Mutating a minibinder against a YtkA-like domain

The binder covers a surface made mostly of loops, with a few strand residues, on the YtkA-like domain-containing protein from Desulfococcus. Methionines, valines and aromatic rings lie there among polar and charged side chains.

Target sequence: MMHHVRIISACLATAGIFVYLATLRPDQAPRTSSGVMQNCDIQRGPCTQPLGSGSATLEILPRPVRAMRDLTFRITLAVDPADGSTLSAPPYIDLDMPDMFMGYNRVHLTPERPGIWSGTGVIVRCPSGIPTWKAVLTVPDTGETVFVFDVRY

Starting binder, 63 residues: GYYFFFFTYDRDDVEEDEEIEDSEAFREVREENPEAFGGEGEWYYYLSESLNRYYFAYFYYAP

A model of the two together, with the target as the first chain:
């Protein structure tokens, strides 16, 4: 018997199309500006950014952080309470490029241990060669912060 | 300039023996963006076995 891959939901494809139609800017995505706003050397180690009155630290593994592979996104929260036990919902990461709208790419996080959250995500290759990506961390009831880093293709 | 298309879907939503570019989801992307698929674009995909998900990226150049 041939095992066929089925297209089960037009909703998933349609939702992707709607989000992505907003990215069809025929006047092209601009080149990254001179600063690229990189705030995270993720290839060398964890990165820390302010979040609310505390901070969040992102590490992406394995290094080198490459596109087109399973990546573990690990978040260490230094917020009150540090273990996240009072959060109304789990934190999550939205992956995108700074100067280019791409479709929905969310990394769902689950507790690894008190104060440490992790999840698996994928960064896709950008054929333009632009290596700059961002991870927008949202912690419900606390705030959000942005990590801007380079990936390897 | 270059333009990107990104989308994902569950591996179970795609027939195993079907070429990904023949899938219903990808066909819908092509139909909505005929100028991108007229032979001047390239696309890539990755299968995450741990997430049981396909990840697609497609780009094209429009002057």
């Amino acid at each position: 018997m041939m095992h066929h891959v089925r297209i089960i939901s037009a909703c998933l494809a349609t939702a992707g199309i709607f989000v992505y139609l907003a990215t069809l800017r025929p006047d092209q995505a601009p080149r990254t500006s001179s600063g690229v706003m990189q705030n995270c050397d993720i290839q060398r180690g964890p990165c820390t950014q302010p979040l609310g009155s505390g901070s969040a630290t992102l590490e992406i593994l394995p290094r080198p952080v490459r596109a087109m592979r399973d990546l573990t996104f690990r978040i260490t929260l230094a917020v009150d309470p540090a273990d996240g036990s009072t959060l109304s919902a789990p934190p999550y990461i939205d992956l995108d490029m700074p100067d280019m709208f791409m479709g929905y790419n969310r990394v769902h996080l689950t507790p690894e241990r008190p104060g440490i959250w992790s999840g698996t995500g994928v960064i896709v290759r950008c054929p333009s060669g632009i290596p700059t990506w961002k991870a927008v961390l949202t912690v419900p009831d606390t705030g959000e912060t942005v990590f801007v880093f380079d990936v390897r293709y | 300039g270059y333009y990107f298309f990104f989308f994902t879907y569950d591996r179970d939503d795609v027939e195993e023996d079907e070429e990904i570019e023949d899938s219903e989801a990808f066909r819908e992307v092509r139909e909505e963006n005929p100028e991108a698929f007229g032979g001047e674009g390239e696309w890539y995909y990755y299968l995450s076995e741990s997430l049981n998900r396909y990840y697609f990226a497609y780009f094209y150049y429009a002057p």

All structures and outcomes are computed rather than measured, reflecting how a prediction model rates each variant's interface. Mutations are always in the binder. Each design is made from, and compared with, the best so far, called the reference, which is initially the starting binder.

1. What does F4W+D12M+D13Y do? In the first strand, F4 rests against target M100, M102, C126 and P127, while loop residues D12 and D13 make little or no contact. Result: The set is predicted to be neutral, and the reference stays. In a shifted pose, W4 keeps target M100 and C126 and trades M102 and P127 for M97, perhaps an even exchange of nonpolar surface.

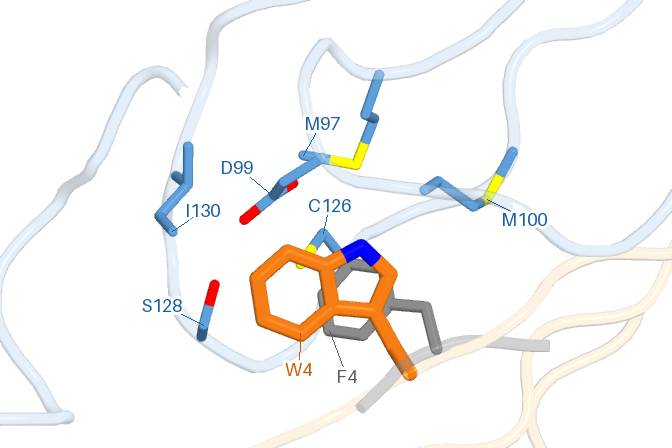
F4W with the old binder laid onto the new pose, showing the old side chain in gray, the new in orange and target residues including M97, M100 and C126 in blue. In every panel, a dashed line is a polar contact in that particular model; the text follows the consensus of the predictions, so the two can differ.

2. How does F4D+D12Q+F59L fare? It puts a charge at F4's nonpolar contact, changes the noncontacting D12 and shrinks third-strand F59, which lies on target P127. Result: It ranks about level and is not kept. The pose shifts, D4 hydrogen-bonds to target S128, and L59 retains target P127. Binder F6 moves onto target C126 and W133, which may offset the lost packing.

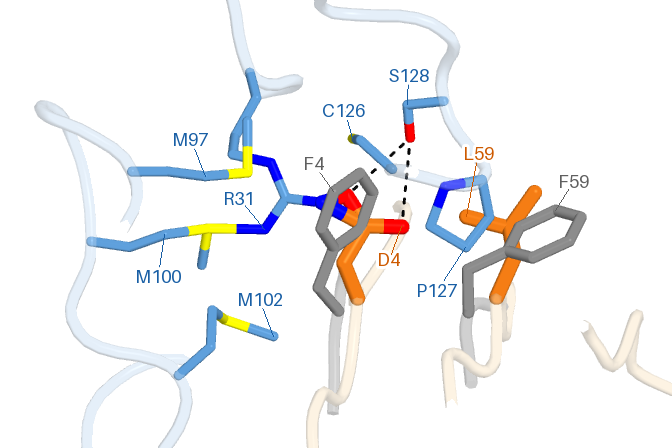
F4D and F59L, with target M100, M102, C126, P127 and S128.

3. What follows from E16D+Y46I? Loop residue E16 has no lasting contact; second-strand Y46 lies against target M68, R69, D70 and V122 and hydrogen-bonds to D70's side chain and backbone. Result: The calculation disfavors the pair, and the binder cannot be placed reliably. Isoleucine lacks tyrosine's reach and hydroxyl, making Y46I the likelier cause.

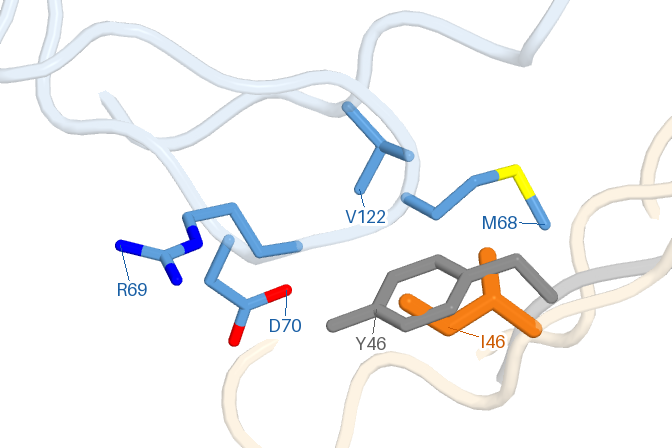
Y46I, with target M68, R69, D70 and V122.

4. Where does F5L+F6V+E49P rank? In the first strand, F5 grazes target L24, and F6 covers target M102, G103, Y104, N105 and V124. Loop residue E49 has no steady partner. Result: It ranks higher and becomes the reference. In a different pose, V6 forms backbone hydrogen bonds with target M102 and Y104 and contacts F101 and V124. L5 meets target M102, and P49 meets target D70. Valine suits an extended strand and may let the backbones pair, though no mutation is isolated.

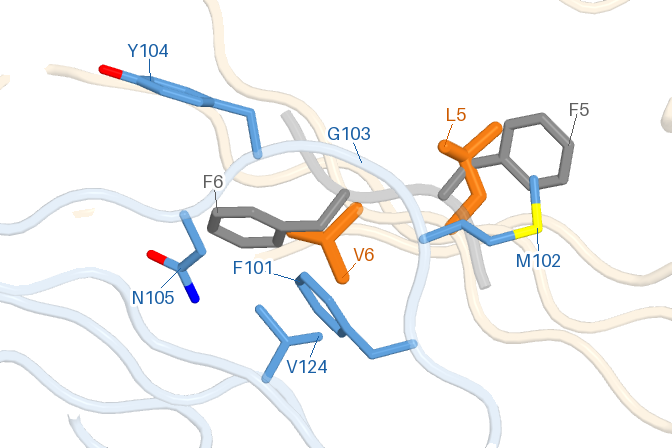
F6V and F5L, with the old binder laid onto the new pose, beside target F101, M102, Y104 and V124.

5. What is the effect of Y3T+Y45Q? First-strand Y3 leans on target M102, and second-strand Y45 brushes target M68. Result: The ranking hardly changes, so the reference stands. The pose shifts, with T3 only skimming target M100 and M102 and Q45 still brushing target M68. Neither ring appears essential.

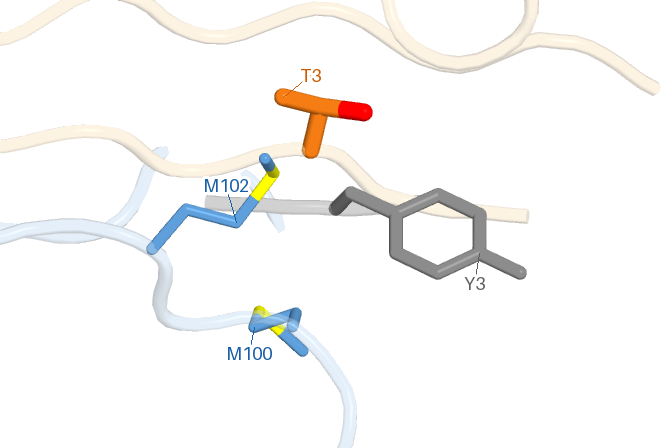
Y3T near target M100 and M102, with the old binder overlaid on the new pose.

6. How does F4L+V6A+F59R compare? F4 now sits among target M97, M100, F101, V124 through P127 and W133, pairing its backbone with M100 and M102. V6 continues that pairing, and F59 covers target C126, P127 and S128. Result: The combination is predicted to be deleterious. The binder shifts and the pairing disappears, leaving L4 on target M102 and P127, A6 on M102 and R59 on P127. Removing so much nonpolar surface together may unseat the strand.

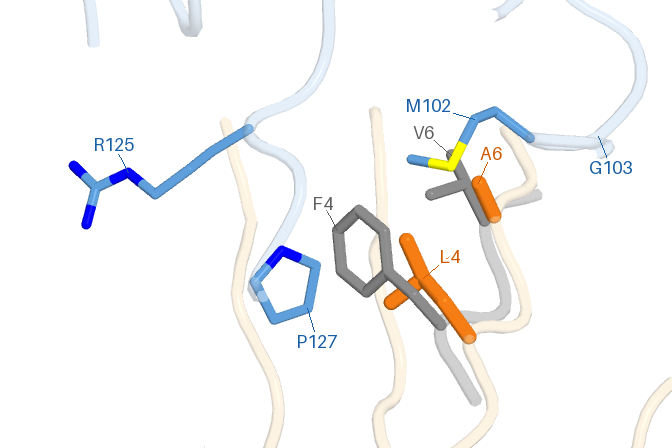
F4L and V6A near target M102, G103, R125 and P127, with the old binder laid onto the new pose.

7. What does Y9I do alone? Y9 lies in the first strand without a steady target contact. Result: The calculation favors it, and it becomes the reference. I9 has no steady partner either, so the contacts do not explain the gain.

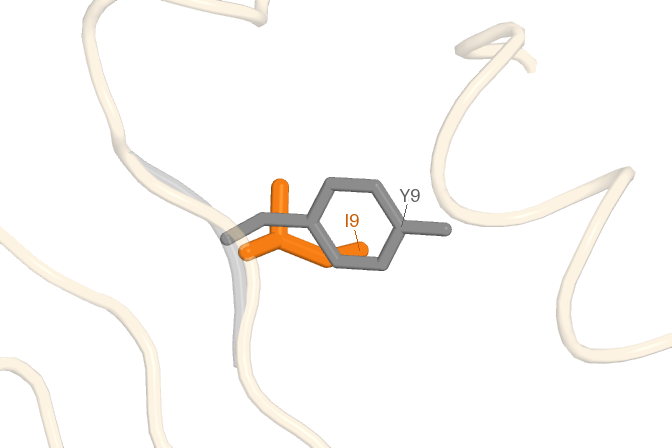
Y9I, with no target residue close enough to draw.

8. What comes of F4V+Y46L+P49V? F4 occupies the pocket around target M100, C126 and W133, Y46 hydrogen-bonds to target D70, and P49 rests on that same aspartate. Result: This design ranks far lower, with no dependable pose. Shrinking the pocket residue while removing the tyrosine hydroxyl may disturb separate parts of the interface at once.

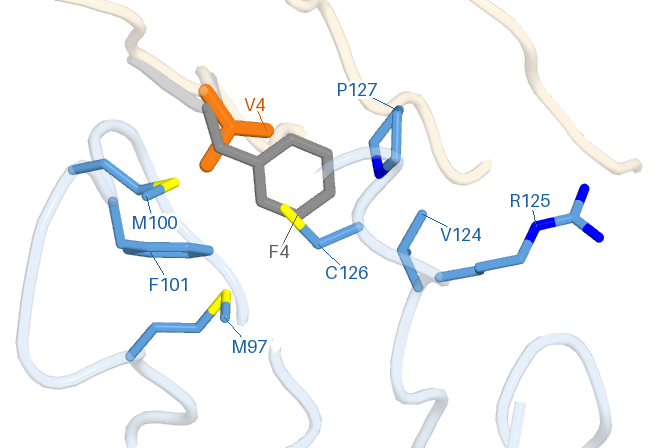
F4V laid onto the earlier design's pose, among target M97, M100, F101, V124 and C126.

9. How does Y46I fare by itself? Besides bonding to target D70, Y46 spans target M68, R69 and V122. Result: It is disfavored by the calculation. In a shifted pose, I46 retains only target M68. Here the loss belongs to this position, probably because an aliphatic side chain replaces neither the broad ring nor its hydrogen bonds.

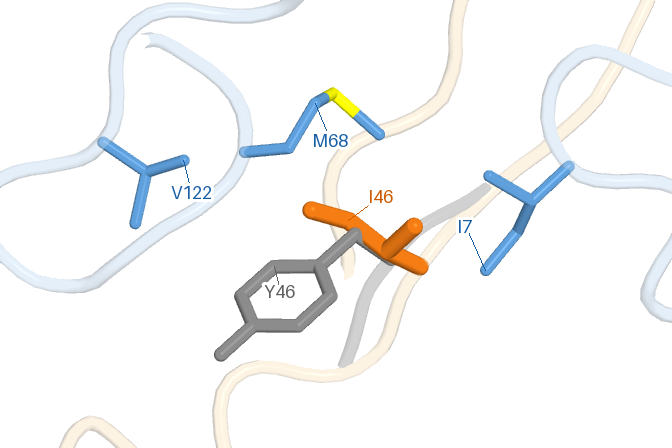
Y46I near target I7, M68 and V122, with the old binder overlaid on the new pose.

10. What happens with L5I+V6I? L5 touches target M102, while V6 touches target F101 and pairs with the backbone of M102 and Y104. Result: The pair ranks lower. The binder shifts, putting I5 on target F101 and I6 on target M102 and V124. Position 6 loses its backbone bonds, and F4 loses its bond to target M100, suggesting that pairing is sensitive to side-chain shape.

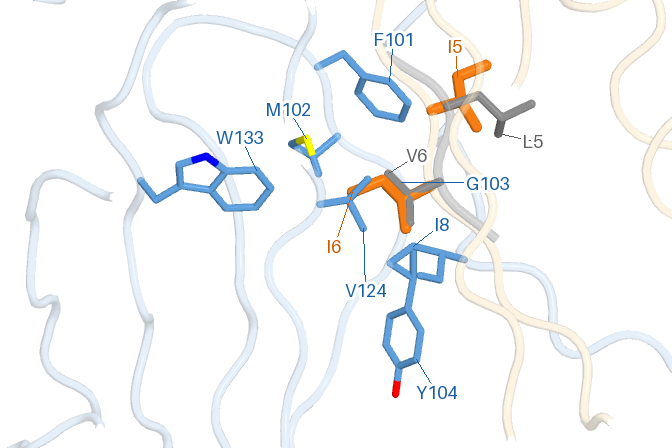
V6I and L5I near target F101, M102, Y104 and V124, with the old binder laid onto the new pose.

11. What does adding a hydroxyl through F7Y do? First-strand F7 makes only glancing contact with target Y104. Result: The mutation is predicted to be strongly deleterious. Y7 has no lasting contact, the pose shifts, and F4 loses target F101 and its backbone bond to target M100. The hydroxyl may disturb how the strand sits within the binder, an indirect effect the contacts cannot establish.

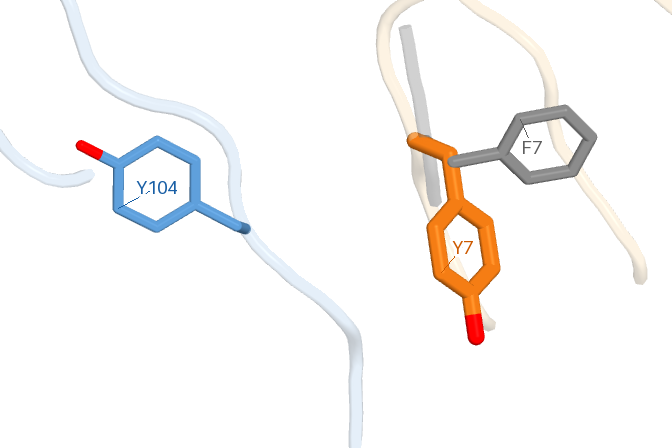
F7Y beside target Y104, with the old binder overlaid on the new pose.

12. Where does V6M+N33M rank? V6 contacts target F101 and pairs with M102 and Y104; loop residue N33 grazes target M102. Result: It ranks below the reference. In a shifted pose, M6 reaches target F101, N105 and V124 and stays bonded to M102 but not Y104, while M33 meets target L21. A longer side chain at position 6 may gain packing at the expense of backbone pairing.

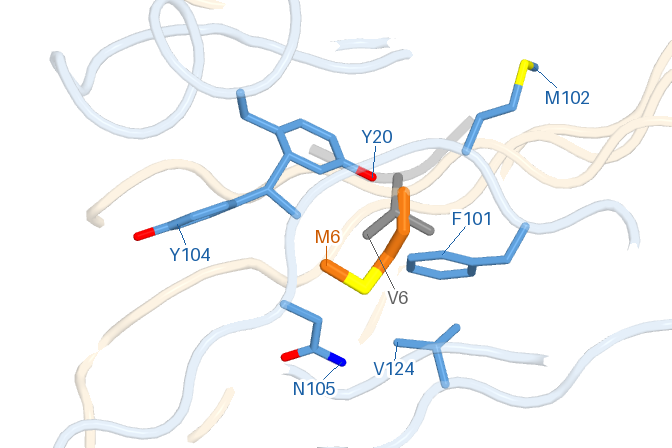
V6M among target F101, M102, Y104, N105 and V124, with the old binder laid onto the new pose.

13. What is the effect of Y3S+N33R+Y45L? Y3 rests on target M102, which N33 only brushes, and Y45 skims target M68. Result: The calculation strongly disfavors it. S3 and R33 make no steady contact, L45 remains marginal, and F4 loses its backbone bonds to target M100 and M102 as the pose shifts. That unpairing plausibly explains the drop, but its source is unclear, since design 5 tolerates other replacements of both tyrosines.

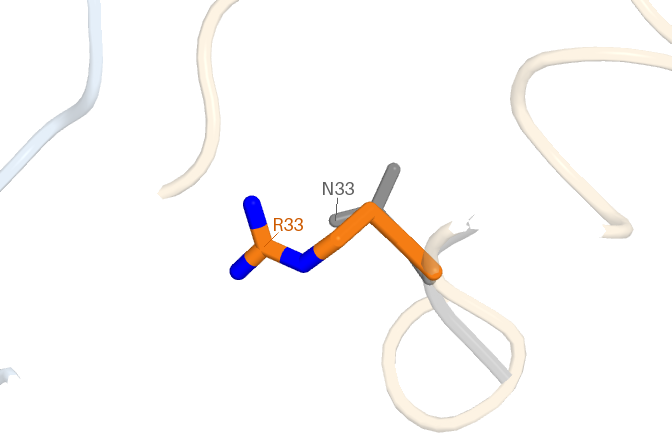
N33R with the old binder laid onto the new pose and no target residue close enough to draw.

14. How does F4L+E28R compare? F4 fills the pocket that includes target M97, M100, F101, C126 and W133, and helix residue E28 has no steady contact. Result: It is predicted to be beneficial and becomes the reference. L4 keeps the backbone bonds to target M100 and M102 and touches C126 and W133; R28 stays off the target. Elsewhere, V6 gains target N105, Y44 gains target R125 and A57 gains target V124, which Y55 loses. Leucine may let the sheet settle differently when V6 and F59 remain, unlike in design 6, although E28R could also contribute.

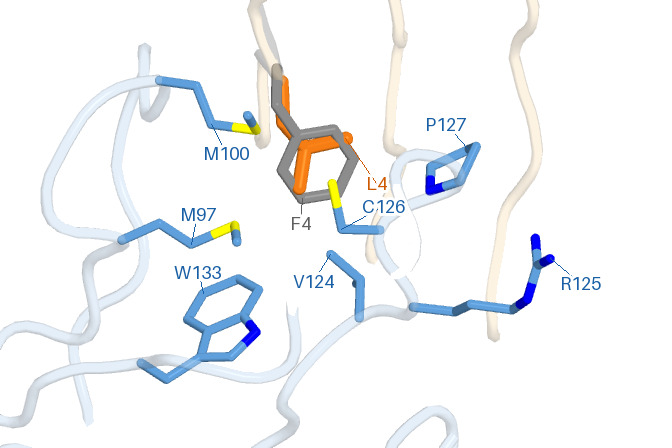
F4L, with target M97, M100, C126, P127 and W133.

15. What follows from L51Y+Y55H? Loop residue L51 lies on target T120, and third-strand Y55 on target N105 and V122. Result: The design ranks lower. Y51 keeps target T120 and adds a hydrogen bond to its backbone, but H55 retains only target V122. The smaller, more polar ring at position 55 may cost more than the new bond returns.

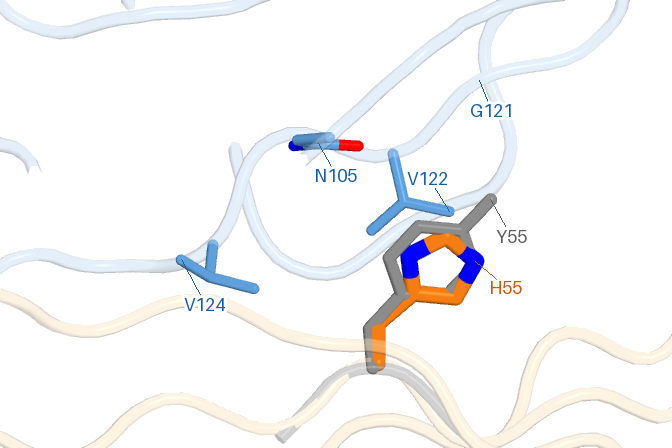
Y55H, with target N105, G121, V122 and V124.

16. What does W43L+A57S do? Second-strand W43 has no lasting contact, and third-strand A57 sits against target V124. Result: Favored by the calculation, it becomes the reference. L43 stays off the target, while S57 keeps target V124 and hydrogen-bonds to the backbone of R125. Y44 gives up its own bond to that backbone and its contact with target M68. A small hydroxyl may satisfy this polar spot more comfortably, though the mutations are not tested separately.

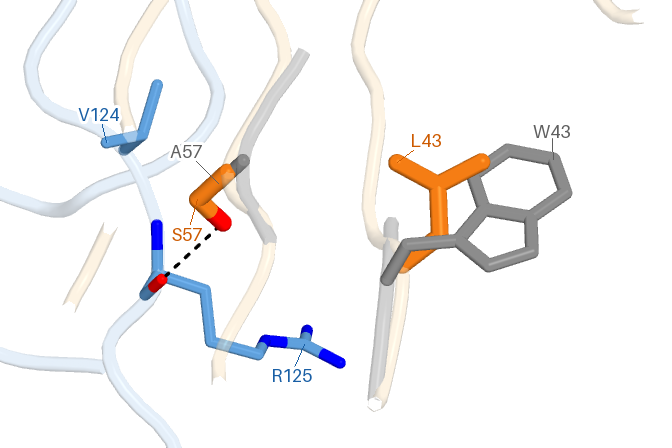
A57S and W43L with target V124 and R125, the old binder overlaid on the new pose.

17. How does S48R fare? Second-strand S48 hydrogen-bonds to target D70. Result: It ranks far lower, and no reliable pose emerges. Although arginine can pair with aspartate, it is probably too long for a site where serine already reaches.

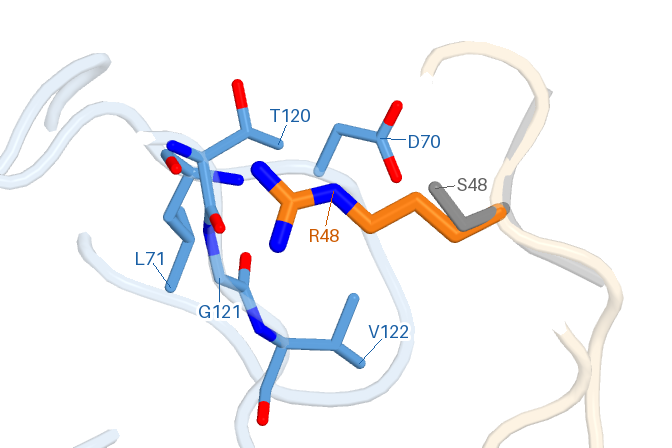
S48R laid onto the earlier design's pose, near target D70, L71, T120 and V122.

18. What comes of E35H+L51G? Both positions are in loops, E35 without a steady partner and L51 against target T120. Result: The pair is strongly disfavored, and the binder's placement becomes uncertain. Glycine removes the contacting side chain and may loosen the loop, making L51G the likelier cause.

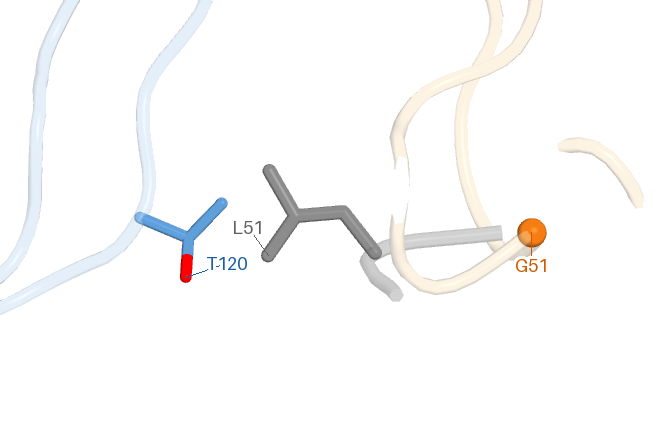
L51G laid onto the earlier design's pose, beside target T120.

19. What happens with Y2F+L51R+F59Y? First-strand Y2 grazes target M100, L51 touches target T120, and F59 covers target C126, P127 and S128. Result: The set is predicted to be neutral and is not kept. Each new residue retains the old contacts. Arginine's aliphatic stem may stand in for leucine, and the other swaps preserve aromatic rings.

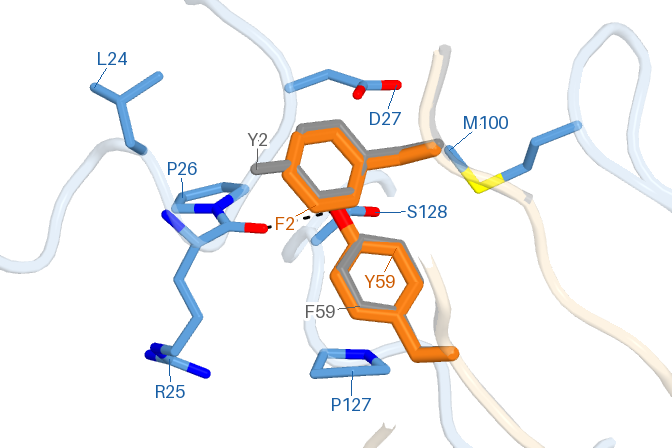
F59Y and Y2F with target residues including M100, P127 and S128, the old binder laid onto the new pose.

The best overall is design 16, which carries F4L+F5L+F6V+Y9I+E28R+W43L+E49P+A57S. It ranks far higher than the start, and its interface is predicted with confidence.

Final sequence: GYYLLVFTIDRDDVEEDEEIEDSEAFRRVREENPEAFGGEGELYYYLSPSLNRYYFSYFYYAP

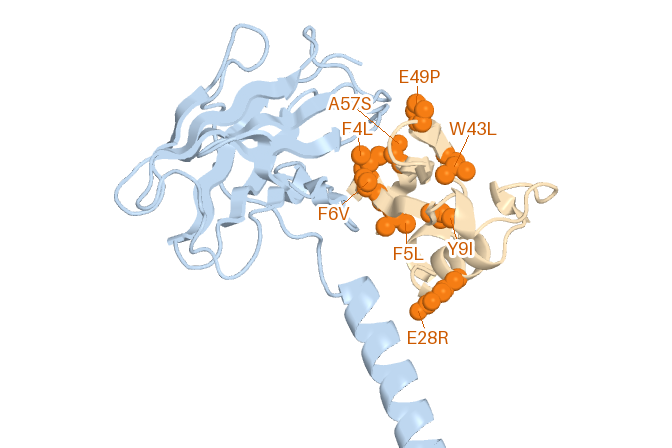
The whole final complex, with the target pale blue, the binder pale orange and side chains that differ from the start as orange spheres.

The predictions favor a binder whose first strand pairs with the backbone of target M100, M102 and Y104. Moderately sized nonpolar side chains suit this arrangement: L4 against target M100, C126 and W133, L5 on target M102, and V6 against target F101, N105 and V124. Around target D70 they favor hydroxyl groups, supplied by Y46 and the small S48 and S50. The rest of the preferred surface has Y44 on target R125 and P127, a long side chain at position 51 on target T120, Y55 on target V122, S57 bonded to the backbone of target R125, and an aromatic ring at position 59 over target C126 through S128.

The clearest mutations to avoid are Y46I, S48R and F7Y, each disfavored alone. Alanine, isoleucine or methionine at position 6, glycine at 51 and the L51Y+Y55H pair are also suspect, though tested only in combination. Once the first strand is paired, the predictions favor keeping its backbone bonds over gaining side-chain contacts at their expense.